The target is a RING-type E3 ubiquitin transferase from Vigna unguiculata, or possibly one domain of it.

Target sequence: MATLSKISHYYHRVRIDDEVNVKVSDILRINVTITIRYIHSTNNIERSTLLKRSMLISSQNFIKNNQNFLRSFMFDPCCSKYFIPEIVDVMSKEIVNKSMNILEFCCDPMSIDSEDPISLNLDIMLDIIPTLFLRMEKNCSICMEDFRYEESERLSSLSCDHVFHRQCIVKWLKIRHTCPLCRCPV

Starting minibinder: MSKIEKLKEEIRKEGLKVEQPNPSQLFLPIELPSGAVFKLIVVEKPEKVFFAVSPDDDYAEDLTDEEIEELIKILQKYMEKYIEIVKQ

Folding the sequences together gives this model.
Amino acid sequence: MATLSKISHYYHRVRIDDEVNVKVSDILRINVTITIRYIHSTNNIERSTLLKRSMLISSQNFIKNNQNFLRSFMFDPCCSKYFIPEIVDVMSKEIVNKSMNILEFCCDPMSIDSEDPISLNLDIMLDIIPTLFLRMEKNCSICMEDFRYEESERLSSLSCDHVFHRQCIVKWLKIRHTCPLCRCPV
Amino acid sequence: MSKIEKLKEEIRKEGLKVEQPNPSQLFLPIELPSGAVFKLIVVEKPEKVFFAVSPDDDYAEDLTDEEIEELIKILQKYMEKYIEIVKQ
Repeated sequence: MATLSKISHYYHRVRIDDEVNVKVSDILRINVTITIRYIHSTNNIERSTLLKRSMLISSQNFIKNNQNFLRSFMFDPCCSKYFIPEIVDVMSKEIVNKSMNILEFCCDPMSIDSEDPISLNLDIMLDIIPTLFLRMEKNCSICMEDFRYEESERLSSLSCDHVFHRQCIVKWLKIRHTCPLCRCPV
Repeated sequence: MSKIEKLKEEIRKEGLKVEQPNPSQLFLPIELPSGAVFKLIVVEKPEKVFFAVSPDDDYAEDLTDEEIEELIKILQKYMEKYIEIVKQ
């Protein structure tokens, strides 16, 4: 019996409006989007936005405090259940490295001396794809109907991490006190 | 030898360069048929394993549905190798 019931993978990308040298006085508008993608079959991929948030930060403050800033989005209650600290650490470091490369901060204080601060959009997109979750539990084993993750369908997981429709597992547990799939006590 | 170290050795048998930055993590390169390149990150916990991918391109674009499907196939390959090790 496999002990792996929740496997997710994460994909990110970082974009900026223009590829320009950024002054420390410039203002960044950080746009963070965290999306979960459900793969129901080879030809059916659904997307749902877990978090979409914007914040203004000076380039100087972003340089000083970027990793903690990004971590706060991943620990938001809307999406925190899809992350563990180790993934947050790795992903935030990767996103920061890409952001710093793309922004190409100007380190010479004498290179730009007459220009007003500009505002730049930095788009950070993070996708969560719960591959094992979809592969192992695309339908409820009690009713054999597919899960409809986007429709506010009430799902319940047991301590063994197997997932069922709430109404199905409630009925099942009135009769049996074990998981329908692995028979672990509930 | 830990389960993740056994996975590392199986990957090395395929000729791929795999790094283990700490006892519970592996980093390895992957490439899609489209030419898109990623760093695959495996994180092992006592009863769970997590996979993350980081594009190597600083200006990575959205993956097409075909690229997502190919990425999933690669992830499933390594997941199956890990599961076989766990069953031993």

Every structure and binding outcome described here is a computational prediction, not a measurement.

## Mutant 1: positions 41, 75 and 80

Ile41→Asp + Leu75→Ile + Glu80→Asp underperforms in silico against the starting binder, which remains the incumbent, or best design so far. Originally, Ile41 in the binder's second strand rests on target Val90. In its second helix, Leu75 meets target His9 and Glu80 forms a salt bridge with target Arg135. The mutant cannot be placed reliably. A charge against valine is a plausible culprit, but the edits are not tested separately.

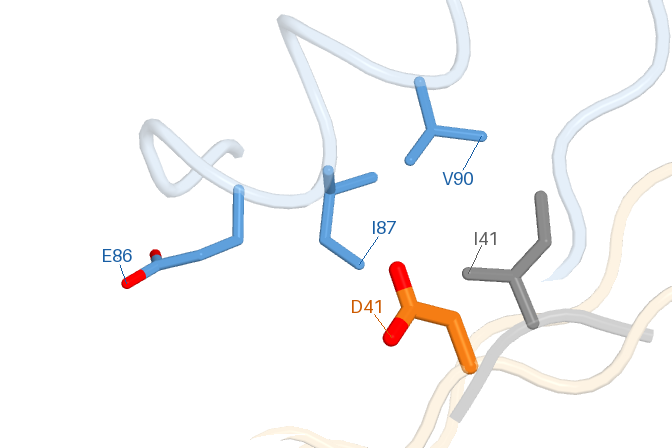
Ile41→Asp near Glu86, Ile87 and Val90, with the old side chain gray, the new one orange and target residues blue. In every panel, a dashed line is a polar contact in that particular model; some don't hold up in repeat predictions, and the text doesn't count them.

## Mutant 2: positions 53, 58 and 69

Val53→Gln + Asp58→His + Glu69→Ser leaves predicted affinity about level, and the incumbent stays. Position 53, in the binder's third strand, trades packing on target Tyr11 for His9 but keeps its backbone hydrogen bond to Tyr10, which may explain the tolerance. His58 gives up only glancing loop contacts, and Ser69 loses Glu69's contact with target Thr42.

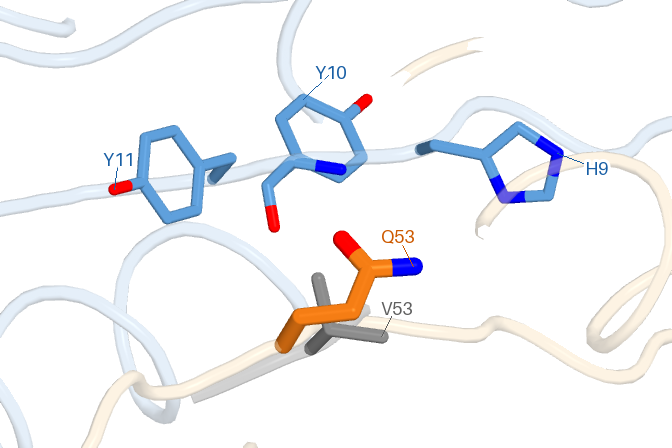
Val53→Gln beside target His9, Tyr10 and Tyr11.

## Mutant 3: positions 50 and 51

For Phe50→Pro + Phe51→Glu, the predicted effect is negative, and the pair is dropped. Phe50 covers target Ile84 and Ile87, while Phe51 lies against Ile7 and bonds to the backbone of Ser8. No dependable binding mode emerges. Removing both rings probably costs hydrophobic burial, and proline, lacking an amide hydrogen, fits poorly in a strand.

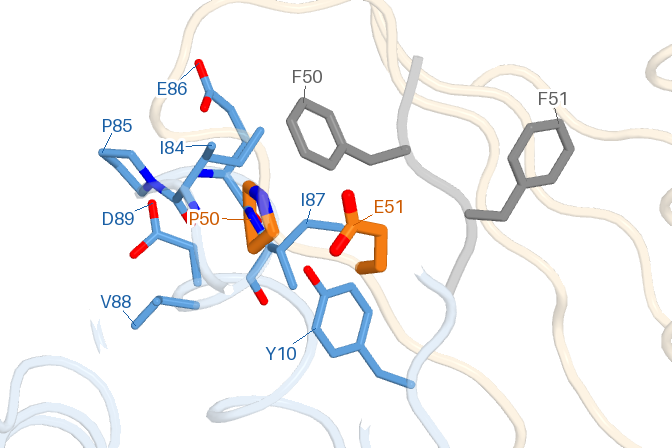
Phe50→Pro + Phe51→Glu laid onto the earlier pose, near target Tyr10, Ile84 and Ile87.

## Mutant 4: positions 72 and 76

Ile72→Val + Gln76→Asp comes out ahead in the prediction and becomes the incumbent. On the binder's second helix, Val72 keeps the contact with target Ile39 and adds Ile129. Asp76 lies against target Phe133, whereas Gln76 only grazed Arg135. Binder Phe51 also gains packing on target His9 and a backbone bond to Tyr10. Shorter side chains may let the helix settle more snugly, though neither edit can claim the gain alone.

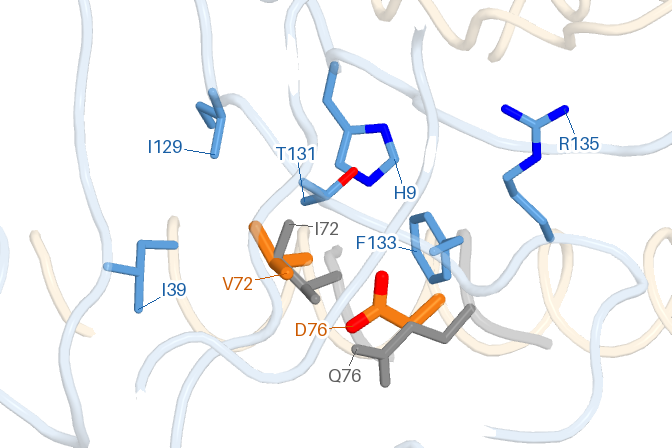
Ile72→Val + Gln76→Asp near target Ile39, Ile129, Phe133 and Arg135.

## Mutant 5: position 68

With Ile68→Tyr, predicted affinity decreases, so isoleucine stays. This helix residue nestles among target Arg37, Ile45 and Ile129, and with tyrosine the complex becomes uncertain. The site seems to suit a compact aliphatic group better than a long ring with a polar tip.

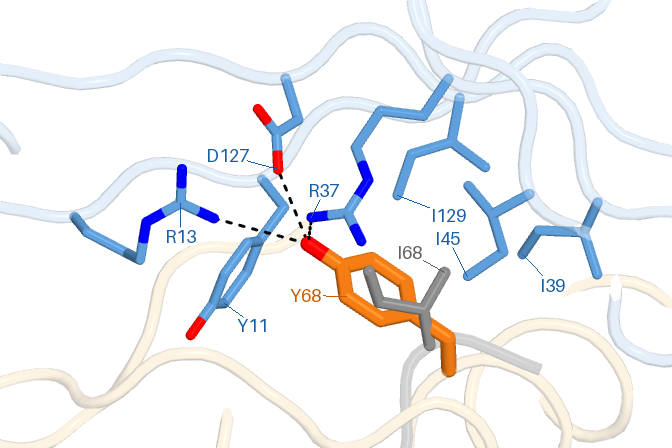
Ile68→Tyr among target Arg37, Ile39, Ile45 and Ile129.

## Mutant 6: positions 47, 53 and 55

Glu47→Asp + Val53→Ile + Pro55→Gln comes out behind in the prediction and is discarded. The binder shifts, and loop residue 47, previously peripheral, bonds to the backbone of target Thr3. Ile53 moves from target Tyr11 to His9 and adds a backbone bond to Ser8. Gln55 pairs with target Tyr10, abandoning Pro55's contacts with His12 and Lys98. The strand appears to slide, and binder Lys45 loses target Ile84 and Glu86.

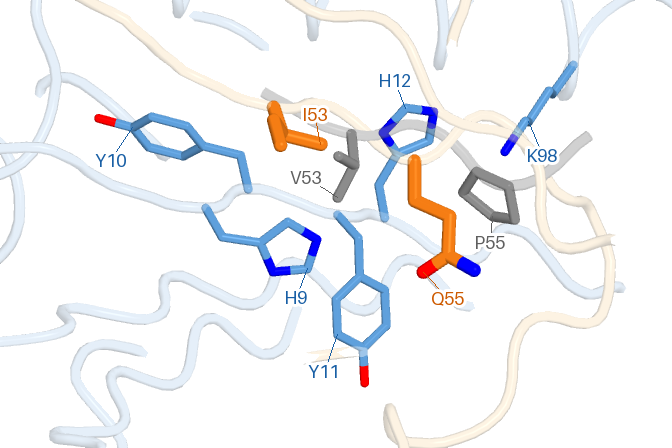
Val53→Ile + Pro55→Gln beside target His9, Tyr10, Tyr11, His12 and Lys98.

## Mutant 7: positions 43 and 63

Val43→Tyr + Leu63→Val underperforms badly in silico, leaving the incumbent in place. Val43, in the second strand, sits against target Glu86 and Ile87, and Leu63 reaches from a loop to target Tyr11. The mutant's placement is unresolved. Tyrosine could crowd the target helix, valine could fall short of the ring, or both.

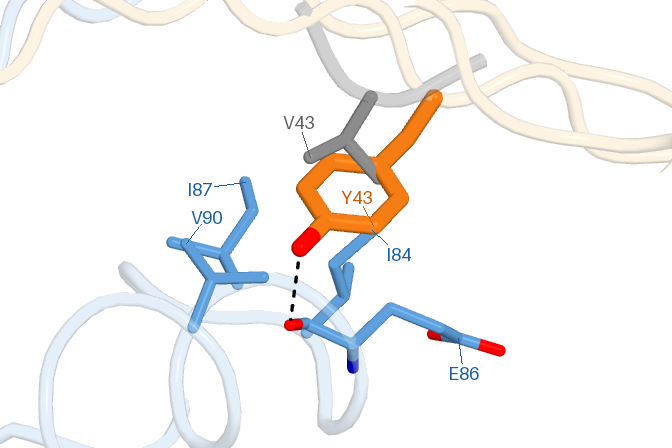
Val43→Tyr facing target Ile84, Glu86, Ile87 and Val90.

## Mutant 8: positions 50, 65 and 75

The predicted effect of Phe50→Lys + Asp65→Glu + Leu75→Phe is strongly negative, and none is kept. The edits disturb Phe50's cover of target Ile84 and Ile87, Asp65's contact with Ile45 and salt bridge to Arg47, and Leu75's contact with His9. No trustworthy complex results. As in mutant 3, losing Phe50 is suspect, but again it has company.

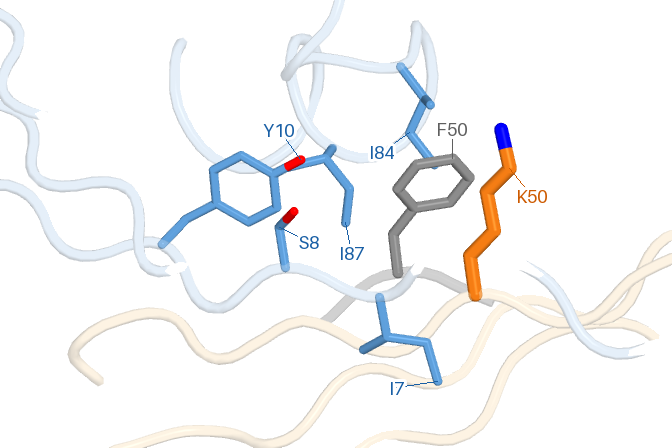
Phe50→Lys near target Tyr10, Ile84 and Ile87.

## Mutant 9: position 57

Asp57→Gln makes predicted affinity decrease sharply and is rejected. This loop aspartate only brushes target Lys98, yet without it the binder has no convincing position. The contacts do not explain this, although aspartate might help shape the loop.

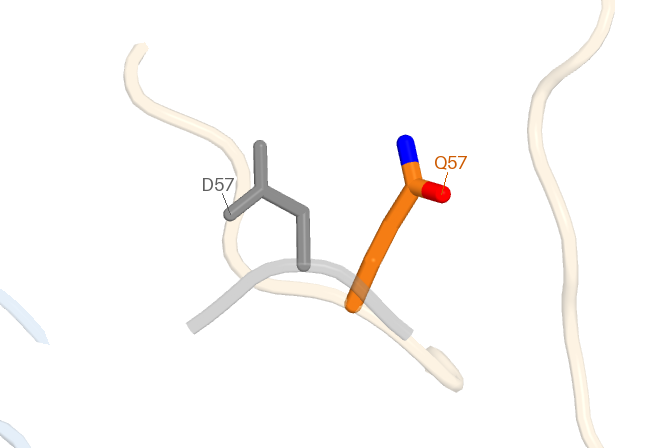
Asp57→Gln, with no target residue close enough to be drawn.

## Mutant 10: position 68

Ile68→Gln comes out far behind in the prediction, so the incumbent holds. A flexible amide replaces the hydrocarbon that meets target Arg37, Ile45 and Ile129, and the docking becomes unreliable. Together with the tyrosine result, this suggests that the site needs both nonpolar character and modest size.

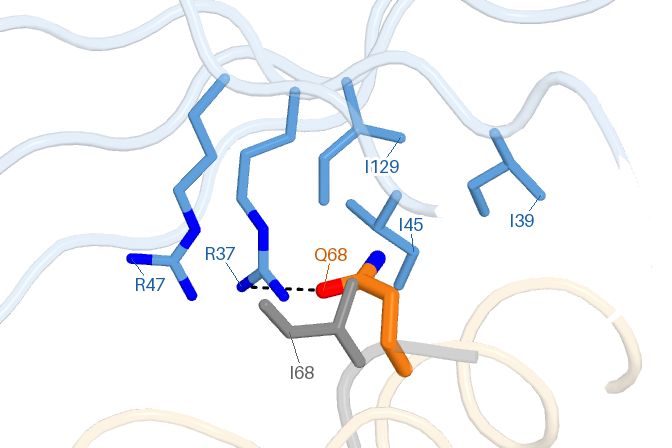
Ile68→Gln among target Arg37, Ile45 and Ile129.

## Mutant 11: positions 59 and 82

Tyr59→Leu + Tyr82→Trp underperforms by a wide margin in silico and is set aside. Loop residue Tyr59 leans on target Ile102, while helix residue Tyr82 scarcely reaches target Leu4. The mutant yields no credible arrangement, and these sparse contacts do not account for so large a loss.

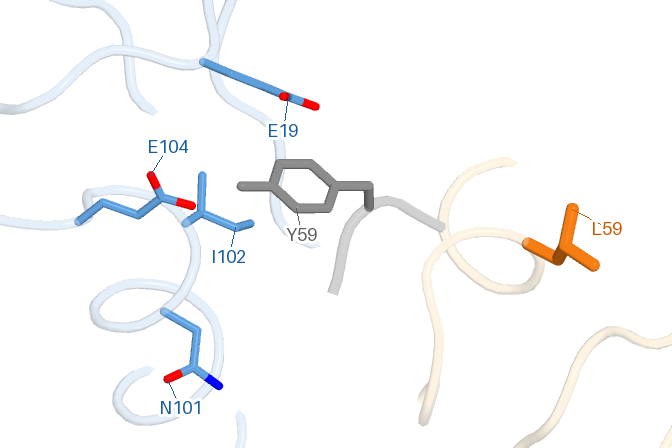
Tyr59→Leu laid onto the earlier pose, near target Asn101 and Ile102.

## Mutant 12: positions 63, 68 and 76

Predicted affinity decreases with Leu63→Ile + Ile68→Gln + Asp76→Trp, and the incumbent survives. In a shifted pose, Ile63 almost loses target Tyr11, and Gln68 leaves its old site to meet Ile39 and hydrogen-bond with Asp127. Trp76 extends from target Phe133 to Leu134 and Tyr149. Meanwhile binder Val43 and Lys45 lose contacts along the target's 84–87 stretch. The new contacts apparently do not repay the old.

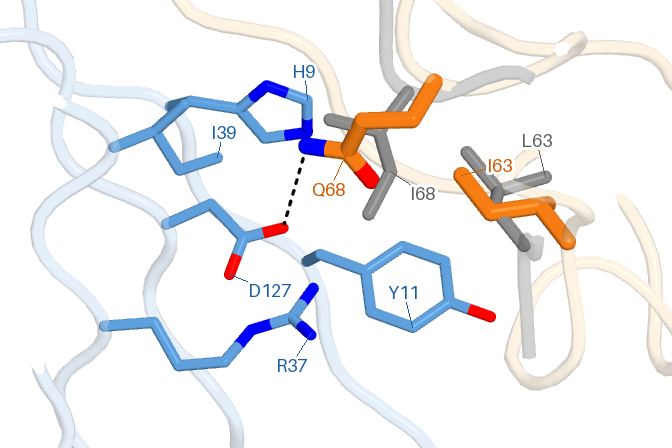
Leu63→Ile + Ile68→Gln, with the old binder laid onto the new pose, near target Tyr11, Ile39 and Asp127.

## Mutant 13: positions 58, 69 and 72

Asp58→Phe + Glu69→Gln + Val72→Tyr has a strongly negative predicted effect and is not retained. In the incumbent, Asp58 forms a salt bridge with target Lys98 and a hydrogen bond with Asn101. Glu69 engages target Thr42 and Asn43, and Val72 fits against Ile39 and Ile129. The mutant's binding mode is undetermined. Tyrosine may be too bulky where the smaller isoleucine and valine fit, but that edit is not isolated.

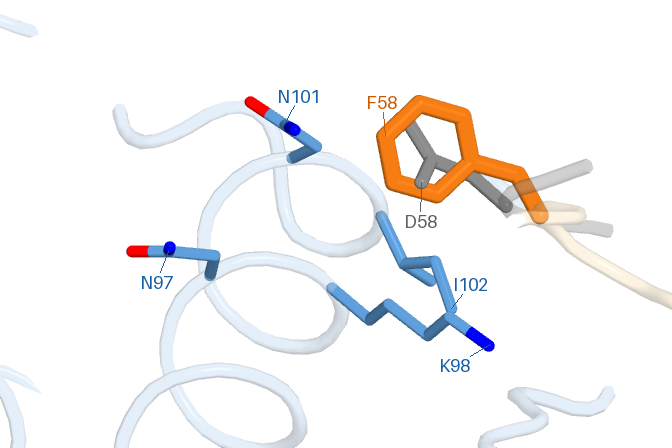
Asp58→Phe near target Lys98, Asn101 and Ile102.

## Mutant 14: position 52

Ala52→Asp greatly outperforms the incumbent in silico and takes its place. Alanine, in the third strand, touches only target Tyr10. Aspartate keeps that contact, reaches Met91 and hydrogen-bonds to His12. Binder Val53 gains a backbone bond to His12 as well, and Ser54 packs against it. Binder Val43 moves from target Glu86 and Ile87 to Val90, and Phe38 loses target Tyr11. A short hydrogen-bond acceptor seems to anchor the histidine and extend the strand pairing.

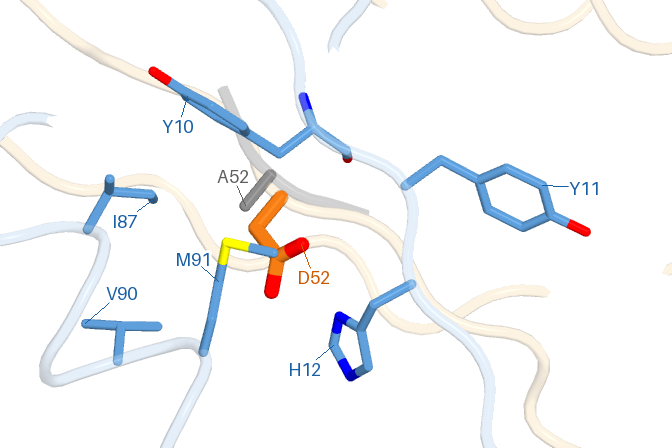
Ala52→Asp among target Tyr10, His12, Val90 and Met91.

## Mutant 15: position 55

With Pro55→Asp, the binder comes out far behind in the prediction, and proline stays. Aspartate preserves this loop position's contacts with target Arg13 and Lys98, adding hydrogen bonds to Tyr11 and His12 and a salt bridge to Arg15. Elsewhere, binder Asp58 loses its bridge to Lys98, and Glu69 loses target Thr42. The contacts do not clearly explain the drop, a reminder that added bonds need not improve a design.

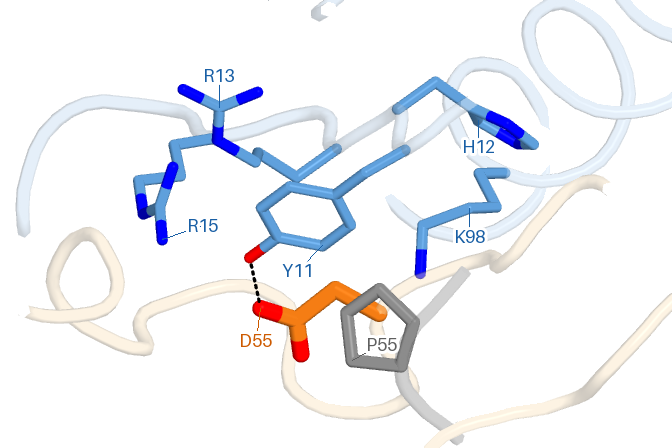
Pro55→Asp near target Tyr11, His12, Arg13, Arg15 and Lys98.

## Mutant 16: positions 45, 46 and 55

For Lys45→Arg + Pro46→Thr + Pro55→Asp, predicted affinity increases, and all three enter the incumbent. Lys45 had no stable partner at this stage, whereas Arg45 forms a salt bridge with target Glu86. Position 46 makes no lasting contact before or after. Asp55 gives up proline's contacts with target Arg13 and Lys98 but again binds Tyr11 and Arg15. Binder Asp57 and Asp58 gain backbone bonds to target Arg15 and Ile16, while Met79 and Ile83 lose target Phe133.

Since Pro55→Asp alone is unfavorable, one or both companions make the difference. The new salt bridge is a plausible cause, but so is a change in the binder's backbone at position 46.

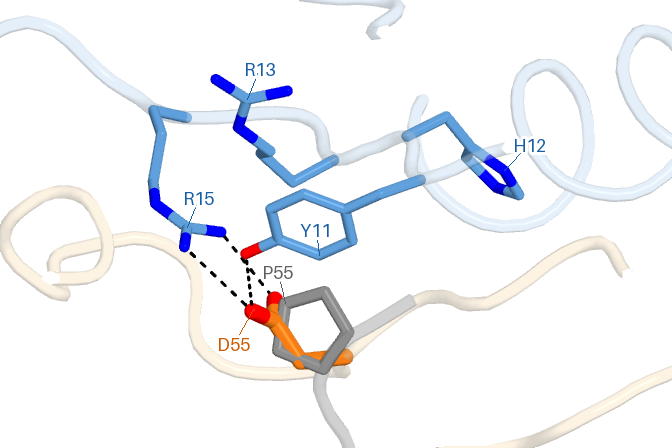
Pro55→Asp beside target Tyr11, Arg13 and Arg15.

## Mutant 17: position 62

Asp62→Leu has a large negative predicted effect, so aspartate is retained. From the binder's loop, Asp62 bridges target Arg13 and Arg37, whereas leucine finds no stable partner. Binder Asp55 and Asp57 also lose their bonds to target Arg15. The negative charge probably secures the whole loop against this basic patch.

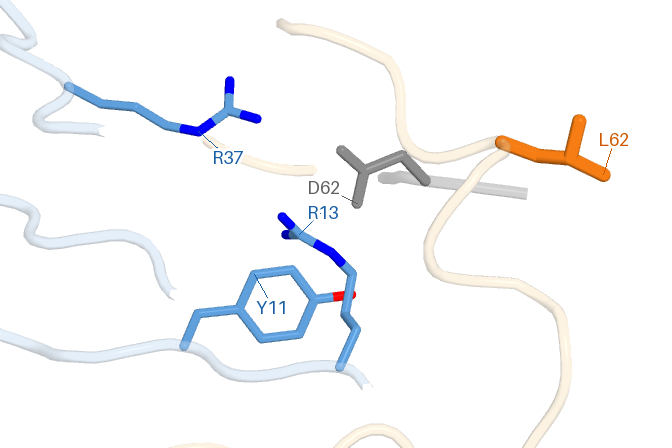
Asp62→Leu near target Tyr11, Arg13 and Arg37.

## Mutant 18: positions 58, 69 and 75

Asp58→Phe + Glu69→Ser + Leu75→Glu roughly ties in the prediction, and the incumbent is kept. Phe58 preserves the backbone bond to target Ile16 and packing on Ile16 and Ile102. It loses the bridge to target Lys98, but binder Asp56 takes that over, perhaps compensating. Ser69 still touches target Thr42 without bonding to Asn43, and Glu75 meets His9 as leucine did. Phe58 is thus tolerable in this setting, despite mutant 13.

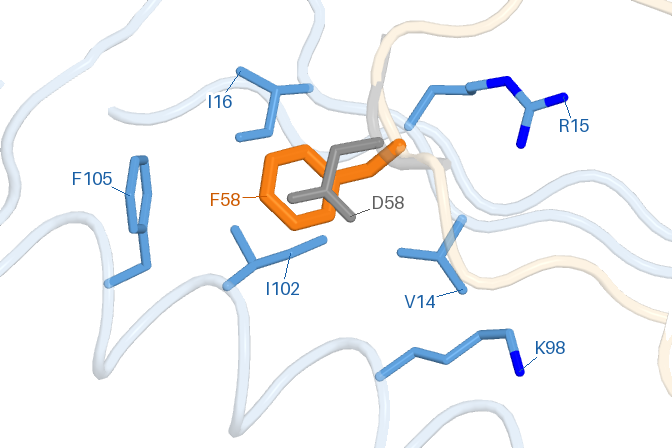
Asp58→Phe near target Ile16, Lys98 and Ile102.

## What the target wants

The best design is mutant 16, carrying Lys45→Arg + Pro46→Thr + Ala52→Asp + Pro55→Asp + Ile72→Val + Gln76→Asp. It comes out far ahead of the start in the prediction, with a confidently modelled interface.

Final binder: MSKIEKLKEEIRKEGLKVEQPNPSQLFLPIELPSGAVFKLIVVERTEKVFFDVSDDDDYAEDLTDEEIEELVKILDKYMEKYIEIVKQ

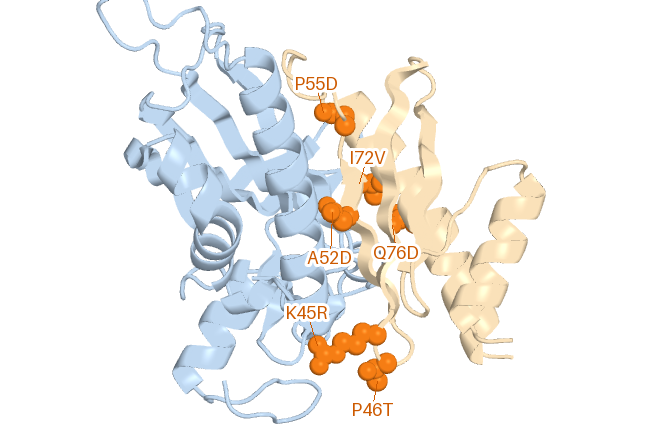
The final complex, with the target pale blue, the binder pale orange and side chains that differ from the start as orange spheres.

The predictions favor a binder strand, residues 51–53, paired with the target backbone from Ser8 to His12, with aspartate at 52 to engage His12. They also favor an acidic loop facing the target's arginines, especially Asp62 between Arg13 and Arg37. Asp57 is worth preserving, while Asp55 is favorable only in combination, here with Arg45 (opposite target Glu86) and Thr46.

Around this core, the modelled interface prefers nonpolar side chains of fitting size. Binder Ile68 and Val72 cover target Ile39, Ile45 and Ile129, with Asp76 nearby bonding to His9. Binder Ile41, Val43 and Phe50 cover target Ile84, Ile87 and Val90, though the evidence for these comes from combined edits. Positions 58, 69 and 75 look more permissive.

The predictions argue against tyrosine or glutamine at 68 and against removing the charge at 62. Less certainly, they discourage bulky rings at 43 or 72, charges at 41 or 50, proline within the pairing strand, and combinations that shift the binder off its established contacts.